# Mutating a nanobody against a Pseudomonadota lectin

The starting design is a 123-residue nanobody (VHH) that sits against several strands of a Pseudomonadota lectin and their neighbouring loops, using all three CDRs and a little framework.

Target, possibly one domain of the lectin: MTNTLTPGQSLSKTQSIRSNNNGYELVLQEDGNLVLYRTIDMKALWASGTNGKAASRVIMQGDGNLVLYGYENHCSNPLWSSNTADHPSSYLILQDDGNLVIYYPKDPTWSSNTAS

Starting nanobody: QVQLVETGGGLVQAGGSLRLSCVASGGSSIINNDGWFRQAPGKERDFVAGILTSSGSIYYQDSVKGRFTISRDNAKNTVYLQMNSLKPEDTAVYYCKAKIYDKGRLGTEEDVWGRGTLVTVSS

Structure prediction before any mutation:
């Protein structure tokens, strides 16, 4: 069981991630909705609002955007996004406090200083 | 319209067992989650056990872990609660709940509740 989506990883319908303490679960449901549940009482804390849409998968893209894609009329189309593009190598984490967060790694710790 | 019907409640001695059933009928709906809640006299309705139907994940209130087992028969749209080692504190009206998506309605998601079944555990 994992609590993150790293760049390029995705959830298809019925797949989920869960916080490390097992207190929260994010699932892409059969109805097309992406929903964050608190597990102690199965309360929905957040949802993408895409129930009834032809959702296919949600992907943590390399550009830093988390995008829920549908597939309709032979085209892949976005149904929802975090609108966080231009943040390369960001990752999604479902934290033990129940917060669903995309973090952008941005501070270099060393460089050769060889850029032209 | 989806309807939920609970059966299996009754009077039982402490230490005994009961099995509750909840049958969902009506409509062609997607069940996103279902499970059991209970309400003891003078108390708020509390979560007991549930299933996130898509992922198959099962969750229990701490006070019933190891004593209660929830299961689902998808072919019959029935969710069960096997209650073992019953205590007087388990006395309550037990309600089945389902969160559904009905594709024939304008994309709405709804909570549907059963009417409840009384469980009384005598000491």
């Amino acid at each position: 069981m994992t609590n993150t989506l790293t760049p390029g990883q995705s959830l298809s319908k019925t797949q989920s991630i869960r916080s490390n303490n097992n207190g929260y679960e994010l699932v892409l449901q059969e109805d097309g909705n992406l929903v964050l549940y608190r597990t102690i009482d199965m309360k929905a804390l957040w949802a993408s609002g895409t129930n009834g849409k032809a959702a296919s998968r949600v992907i943590m893209q390399g550009d830093g955007n988390l995008v829920l894609y549908g597939y309709e009329n032979h085209c892949s189309n976005p149904l929802w996004s975090s609108n966080t593009a231009d943040h390369p190598s960001s990752y999604l984490i479902l934290q033990d406090d129940g917060n669903l967060v995309i973090y952008y790694p941005k501070d270099p710790t060393w460089s050769s200083n060889t850029a032209s | 319209q989806v309807q939920l019907v609970e059966t299996g409640g009754g009077l039982v001695q402490a230490g005994g067992s009961l099995r509750l059933s909840c049958v969902a009928s009506g409509g062609s709906s997607i069940i996103n989650n279902d499970g059991w809640f209970r309400q003891a006299p003078g108390k708020e309705r509390d979560f007991v056990a549930g299933i996130l139907t898509s992922s198959g994940s099962i969750y229990y209130q701490d006070s019933v872990k190891g004593r209660f087992t929830i299961s689902r028969d998808n072919a019959k749209n029935t969710v069960y609660l096997q209650m073992n080692s019953l205590k007087p504190e388990d006395t309550a009206v037990y309600y089945c709940k389902a969160k559904i998506y009905d594709k024939g309605r304008l994309g709405t998601e709804e909570d549907v509740w059963g009417r409840g079944t009384l469980v009384t555990v005598s000491s």

Numbering runs sequentially along each chain, without an antibody scheme. All structures and binding changes here are computed from modelled interfaces, and none is measured.

Binder Asn33, Phe47, Leu52 and Tyr59 gather around target Met42. In CDR2, binder Ser55, Ser57 and Tyr59 hydrogen-bond to target Glu25, and the last two also to target Arg18. CDR1 and CDR3 meet near target Asp31. Each mutant is built on the best design so far, called the template, and every mutation is in the binder.

## 1. p.Gly50Arg, p.Leu52Thr

In CDR2, Gly50 grazes target Met42, while Leu52 rests against target Glu25, Tyr37 and Met42. The result is a large predicted loss, with no reliable placement of the nanobody. Arginine may crowd Met42, and threonine may cover too little of that nonpolar patch.

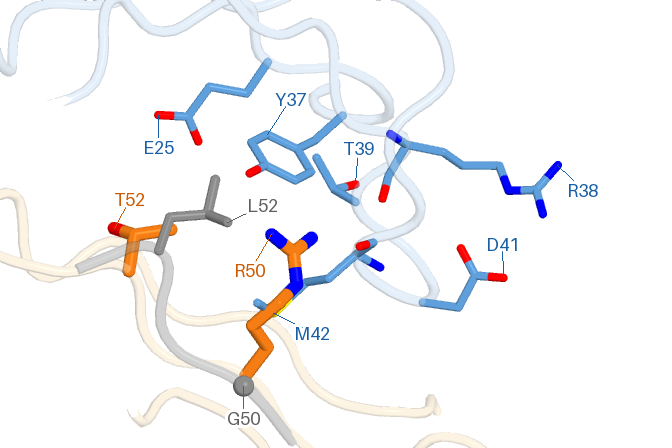
p.Gly50Arg and p.Leu52Thr laid onto the earlier pose near target Glu25, Tyr37 and Met42, with old side chains gray, new ones orange and target residues blue. Here and below, any dashes link polar atoms that lie close in one sampled model; the description keeps to bonds found in a majority of the models.

## 2. p.Gly50Val, p.Leu52Arg

The same two neighbours of target Met42 change. Predicted binding is much weaker, and the pose is uncertain. Bulk at 50 or charge at 52 could each disturb the fit.

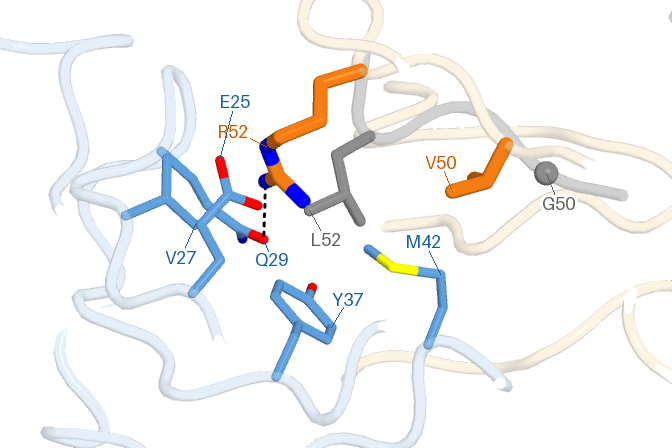
p.Gly50Val and p.Leu52Arg beside target Glu25, Tyr37 and Met42.

## 3. p.Ser54Val

Ser54, in CDR2, touches target Thr14 and Gln29 and hydrogen-bonds to the backbone of target Glu30. This single mutation is predicted to destabilize the complex severely. No dependable pose emerges, possibly because branched valine is too wide for the spot.

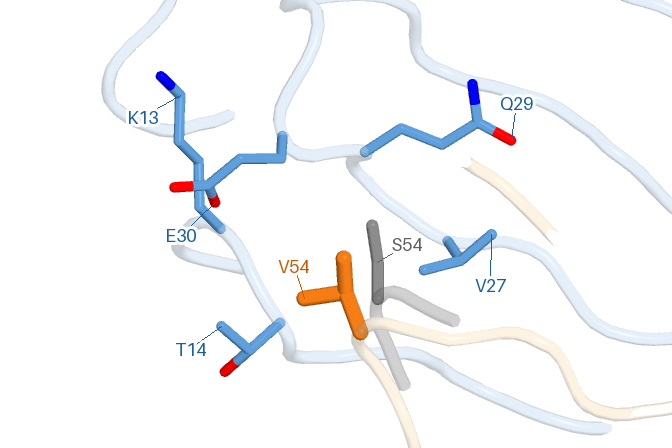
p.Ser54Val among target Thr14, Gln29 and Glu30.

## 4. p.Asp34Glu, p.Ser55Thr, p.Tyr59Leu, p.Gly107Pro

Asp34 brushes target Met42, and Ser55 hydrogen-bonds to target Glu25. Tyr59 bonds to target Arg18 and Glu25 while lying against Thr39 and Met42, and Gly107's backbone bonds to target Asn51.

The mutant ranks far lower and has no settled binding mode. Leucine lacks tyrosine's hydroxyl and proline constrains the backbone, but neither can be singled out.

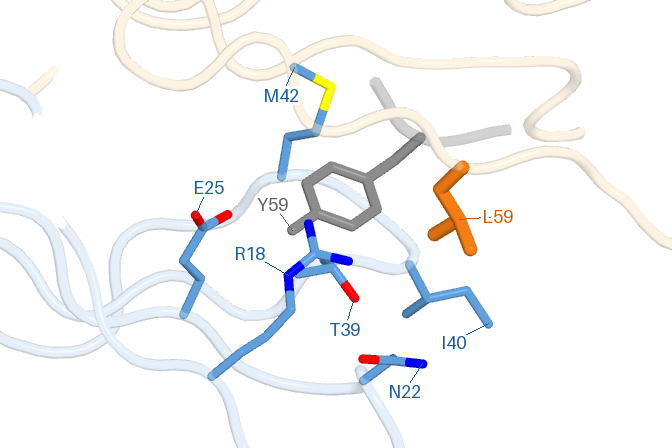
p.Tyr59Leu near target Arg18, Glu25, Thr39 and Met42.

## 5. p.Asn32Lys, p.Asn33Tyr

In CDR1, Asn32 touches target Gln29 and hydrogen-bonds to target Asp31. Binder Asn33 bonds to target Tyr37 and contacts Met42. Predicted affinity is much lower, and the model cannot place the binder with confidence. Both replacements are larger, so crowding is plausible.

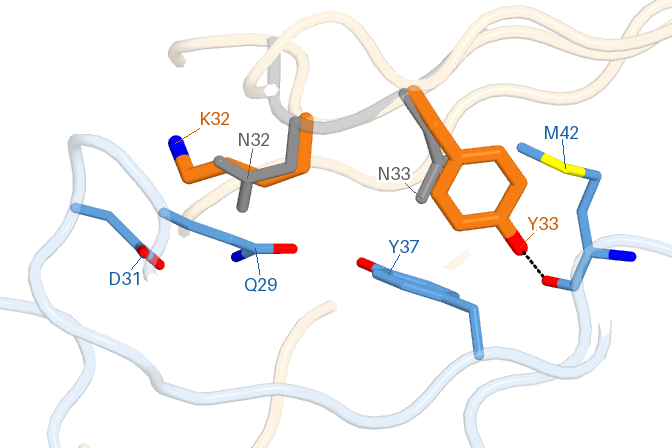
p.Asn32Lys and p.Asn33Tyr facing target Gln29, Asp31, Tyr37 and Met42.

## 6. p.Ile30Thr, p.Leu52Ser, p.Ser55Met, p.Tyr101Met

Ile30 and Tyr101 both lean on target Asp31, with Tyr101 also covering target Asn51 and Gly52. Leu52 lies on the target's Tyr37/Met42 patch, and Ser55 bonds to target Glu25. A large predicted loss follows, without a trustworthy pose. Losing nonpolar surface and a hydroxyl together may be too much.

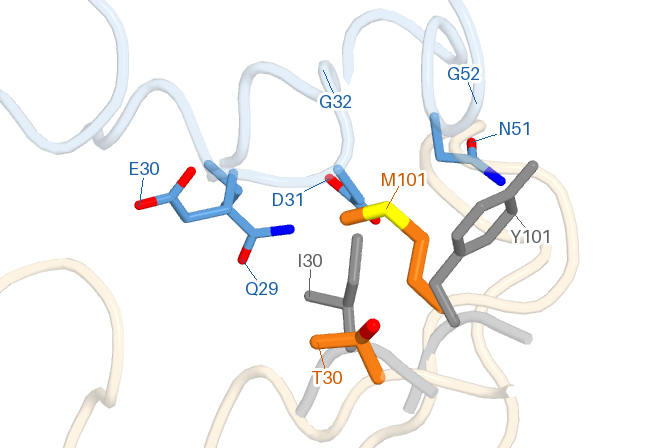
p.Ile30Thr and p.Tyr101Met laid onto the earlier pose, near target Asp31, Asn51 and Gly52.

## 7. p.Asn32Tyr, p.Ile51Leu

Asn32 engages target Gln29 and Asp31, whereas Ile51 only skims target Met42. Predicted binding is far weaker, with the docking unresolved. As in mutant 5, a large residue at 32 may displace the Asp31 hydrogen bond, though neither mutant isolates that position.

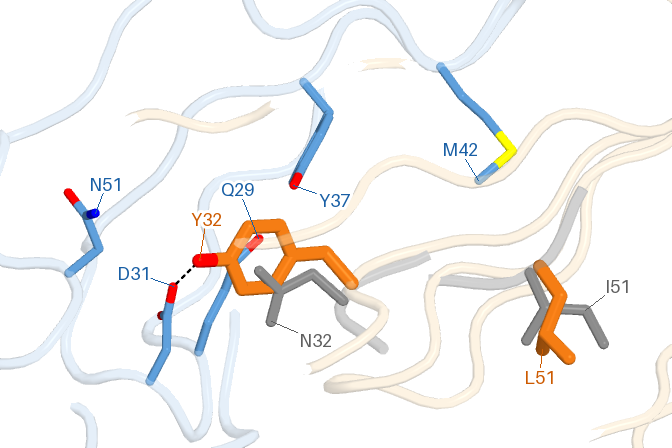
p.Asn32Tyr and p.Ile51Leu with target Gln29, Asp31 and Met42.

## 8. p.Asn33Glu, p.Gly50Ile, p.Leu52Tyr, p.Tyr101His

Binder Asn33, Gly50 and Leu52 all border target Met42, and Tyr101 covers target Asp31, Asn51 and Gly52. This mutant ranks lower.

It also adopts a different pose. Glu33 and Ile50 have no lasting partners, and Tyr52 meets target Gln61 and Asp63. His101 lies against target Gly8, Arg57 and Ile59 and hydrogen-bonds to Ser10. The move suggests that the original site no longer fits.

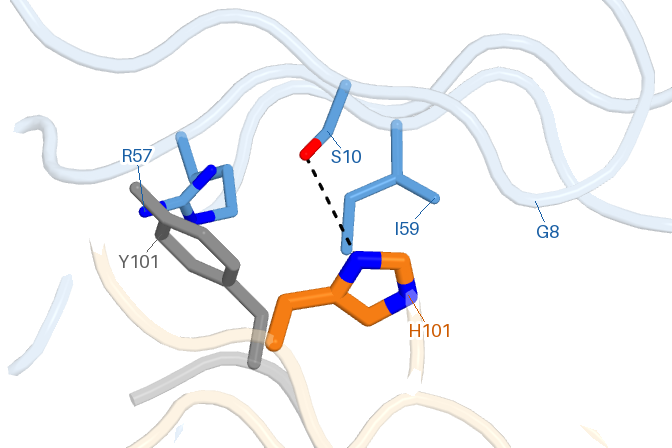
p.Tyr101His by target Gly8, Ser10, Arg57 and Ile59, with the old binder laid onto the new pose.

## 9. p.Asp34Glu, p.Thr53Val, p.Ile100Val, p.Thr108Glu

Asp34 grazes target Met42, and the other three have no consistent target contact. Predicted affinity is essentially unchanged, so the template stays.

Glu34 still grazes Met42, Glu108 brushes target Asn51, and binder Ser54 loses contact with target Thr14. These positions seem peripheral, which makes p.Asp34Glu an unlikely culprit in mutant 4.

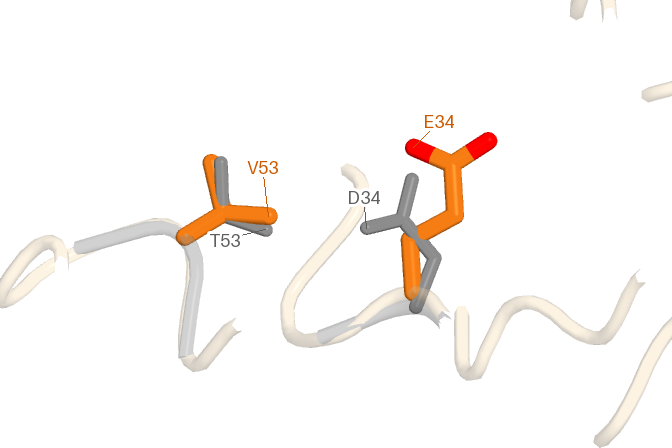
p.Asp34Glu and p.Thr53Val, with no target residue close enough to draw.

## 10. p.Ser54Gly

Ser54 again starts against target Thr14, Gln29 and the Glu30 backbone. Predicted binding is weaker. Glycine keeps only a faint touch on Thr14. Taken with valine, this suggests that the position needs a side chain, but a small one.

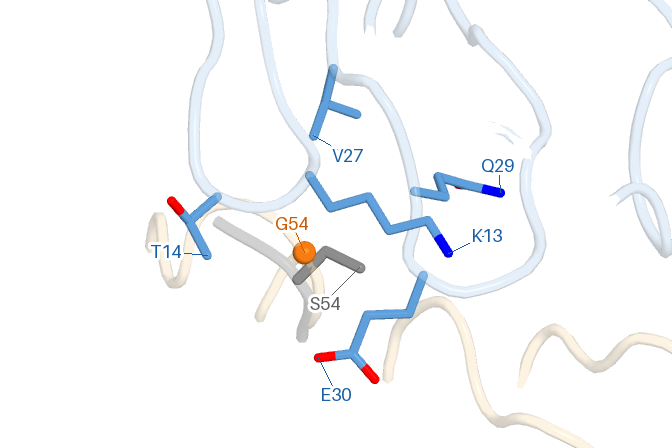
p.Ser54Gly near target Thr14, Gln29 and Glu30.

## 11. p.Ser54Asp, p.Ser55Leu

These serines hydrogen-bond to the target's Glu30 backbone and Glu25, respectively. The pair of mutations is predicted to destabilize the complex greatly, leaving the pose in doubt. Aspartate brings negative charge to an acidic neighbourhood, and leucine cannot replace the bond to Glu25.

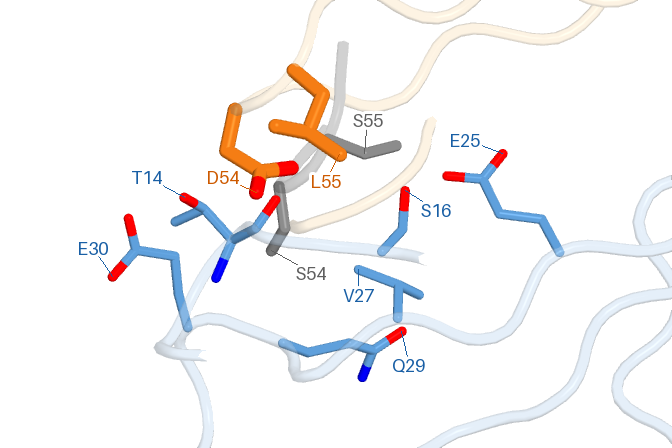
p.Ser54Asp and p.Ser55Leu laid onto the earlier pose, near target Thr14, Glu25 and Glu30.

## 12. p.Leu52Arg

Leu52, against target Glu25, Tyr37 and Met42, now changes alone. The mutant ranks far lower and finds no convincing pose, so this mutation could account for mutant 2 by itself. Despite the nearby glutamate, a long charged side chain apparently suits this patch poorly.

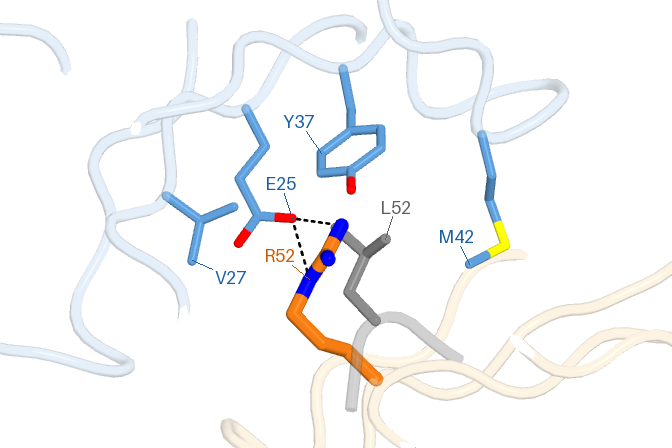
p.Leu52Arg against target Glu25, Val27, Tyr37 and Met42.

## 13. p.Tyr59Arg, p.Glu109Thr

Tyr59 bonds to target Arg18 and Glu25, while Glu109 in CDR3 sits near the like-charged target Asp31. The predicted loss is large, and the placement unreliable. Any relief of repulsion at 109 may be outweighed by losing the ring and putting a positive charge beside Arg18.

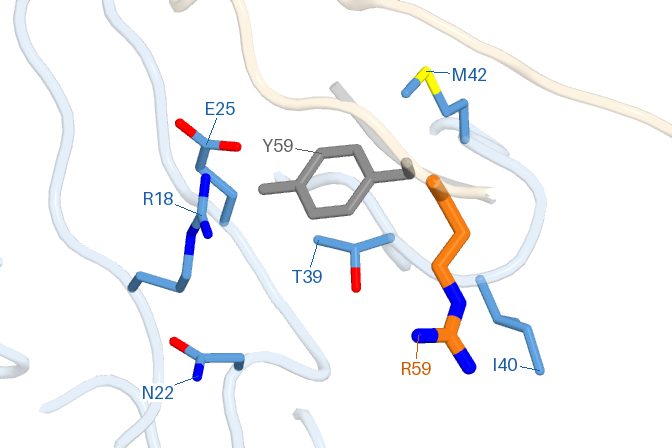
p.Tyr59Arg near target Arg18, Glu25, Thr39 and Met42.

## 14. p.Asn33Val

Binder Asn33 hydrogen-bonds to target Tyr37 and touches Met42. Replacing it gives a large predicted gain, and this mutant becomes the template.

Val33 nestles against both residues. Binder Lys99 now also meets Tyr37, while Ser54 loses target Thr14. A compact nonpolar group probably suits the ring and methionine better than an amide, which must shed water to be buried.

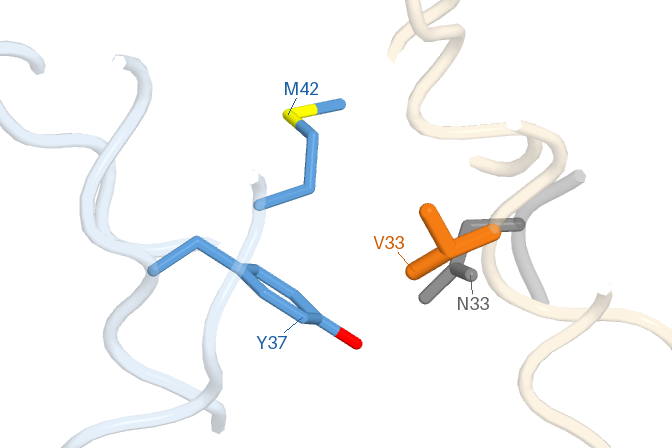
p.Asn33Val against target Tyr37 and Met42.

## 15. p.Thr108Pro, p.Glu109Asp

In the new template, Thr108 skims target Asn51 and Glu109 lies near target Asp31. Predicted affinity is higher, and both mutations carry forward.

Pro108 has no steady partner, Asp109 remains near Asp31, and binder Lys99 loses its firm contact with target Tyr37. The contacts do not explain the gain, though proline might stiffen CDR3.

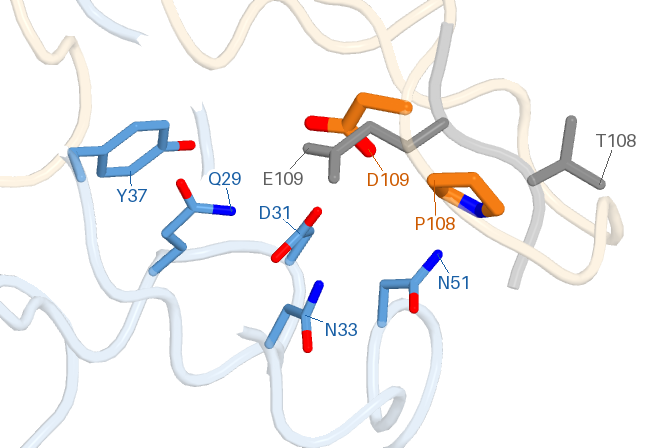
p.Thr108Pro and p.Glu109Asp near target Gln29, Asp31 and Asn51.

## 16. p.Val33Asn, p.Asp109Glu

Val33 rests on target Tyr37 and Met42, and Asp109 neighbours target Asp31. With both reverted, predicted binding is much weaker.

Binder Asn33 recovers its bond to Tyr37, Glu109 bonds to target Gln29, and Ile30 regains contact with Asp31. Extra hydrogen bonds evidently do not compensate. Given mutant 14, losing valine is the likelier cause.

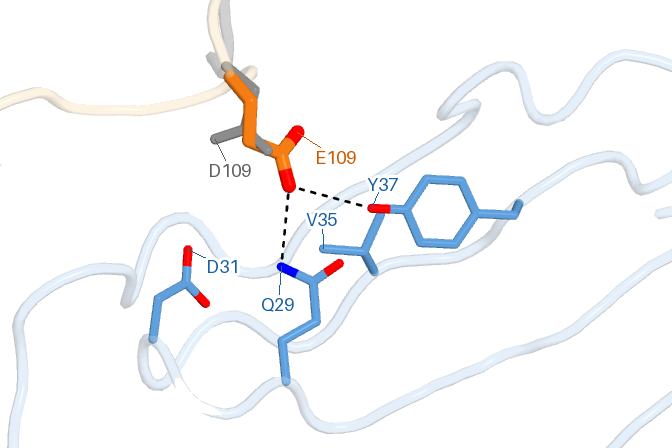
p.Asp109Glu near target Gln29 and Asp31.

## 17. p.Ser29Phe, p.Leu52Ile, p.Ser54Ala, p.Lys99Arg

Ser29 has no regular partner, and Leu52 contacts target Glu25, Tyr37 and Met42. Ser54 touches target Gln29 and bonds to the Glu30 backbone, while Lys99 loosely borders target Tyr37 and Met42 through Ala44. Together the mutations are predicted to stabilize the complex, and all four join the template.

Ile52 keeps leucine's partners and adds target Val27. Ala54 trades serine's contacts for target Thr14, and Arg99 settles against Tyr37 and Ala44. Elsewhere, binder Ile30 meets target Asp31 and Asp109 bonds to Gln29, while Phe29 makes no steady contact. Fuller packing may explain the gain, but no single mutation can be credited.

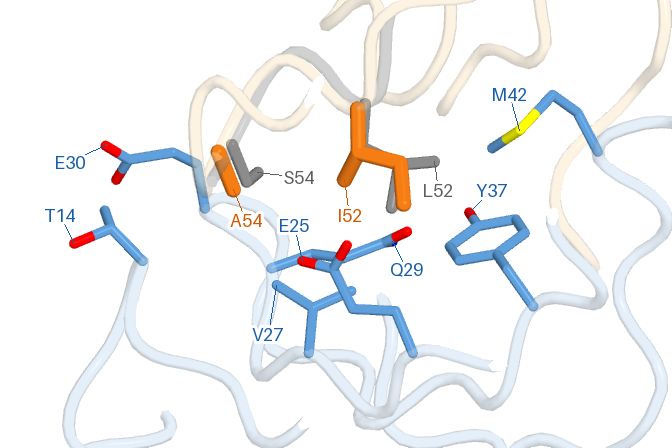
p.Leu52Ile and p.Ser54Ala with target Thr14, Val27, Tyr37 and Met42.

## 18. p.Val33Trp

Val33 sits against target Tyr37 and Met42. The mutant ranks far lower than the template. Trp33 merely grazes Met42, and binder Asp109 swaps its bond to target Gln29 for contact with Asn51. The indole is probably too large for the space valine fills.

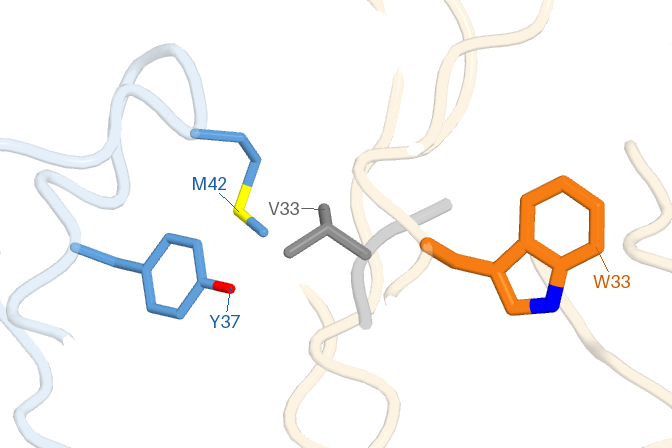
p.Val33Trp beside target Tyr37 and Met42.

## What this lectin wants from a binder

The best design is mutant 17, which ranks far higher than the start and has a confidently predicted interface. It carries p.Ser29Phe, p.Asn33Val, p.Leu52Ile, p.Ser54Ala, p.Lys99Arg, p.Thr108Pro and p.Glu109Asp.

Final nanobody: QVQLVETGGGLVQAGGSLRLSCVASGGSFIINVDGWFRQAPGKERDFVAGIITASGSIYYQDSVKGRFTISRDNAKNTVYLQMNSLKPEDTAVYYCKARIYDKGRLGPDEDVWGRGTLVTVSS

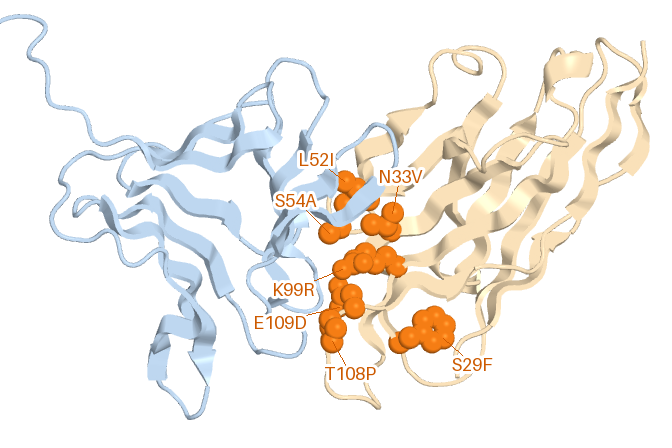
The final complex, with the target pale blue, the binder pale orange and side chains that differ from the start as orange spheres.

The predictions favor snug aliphatic packing on target Tyr37 and Met42: valine at binder position 33 and isoleucine or leucine at 52. Binder Phe47 and Arg99 flank this patch, though neither is tested alone. At binder position 54 they favor a small side chain, serine or alanine.

They also favor keeping binder Ser55, Ser57 and Tyr59 around target Glu25 and Arg18, and binder Ile30, Asn32, Tyr101 and Gly107 along target Asp31 and Asn51. That evidence is less direct, since these residues change only in combinations or, for Ser57, never.

The clearest things to avoid, by these predictions, are tryptophan or asparagine at binder position 33, arginine at 52, and valine or glycine at 54. Enlarging Gly50 or Asn32 also looks risky.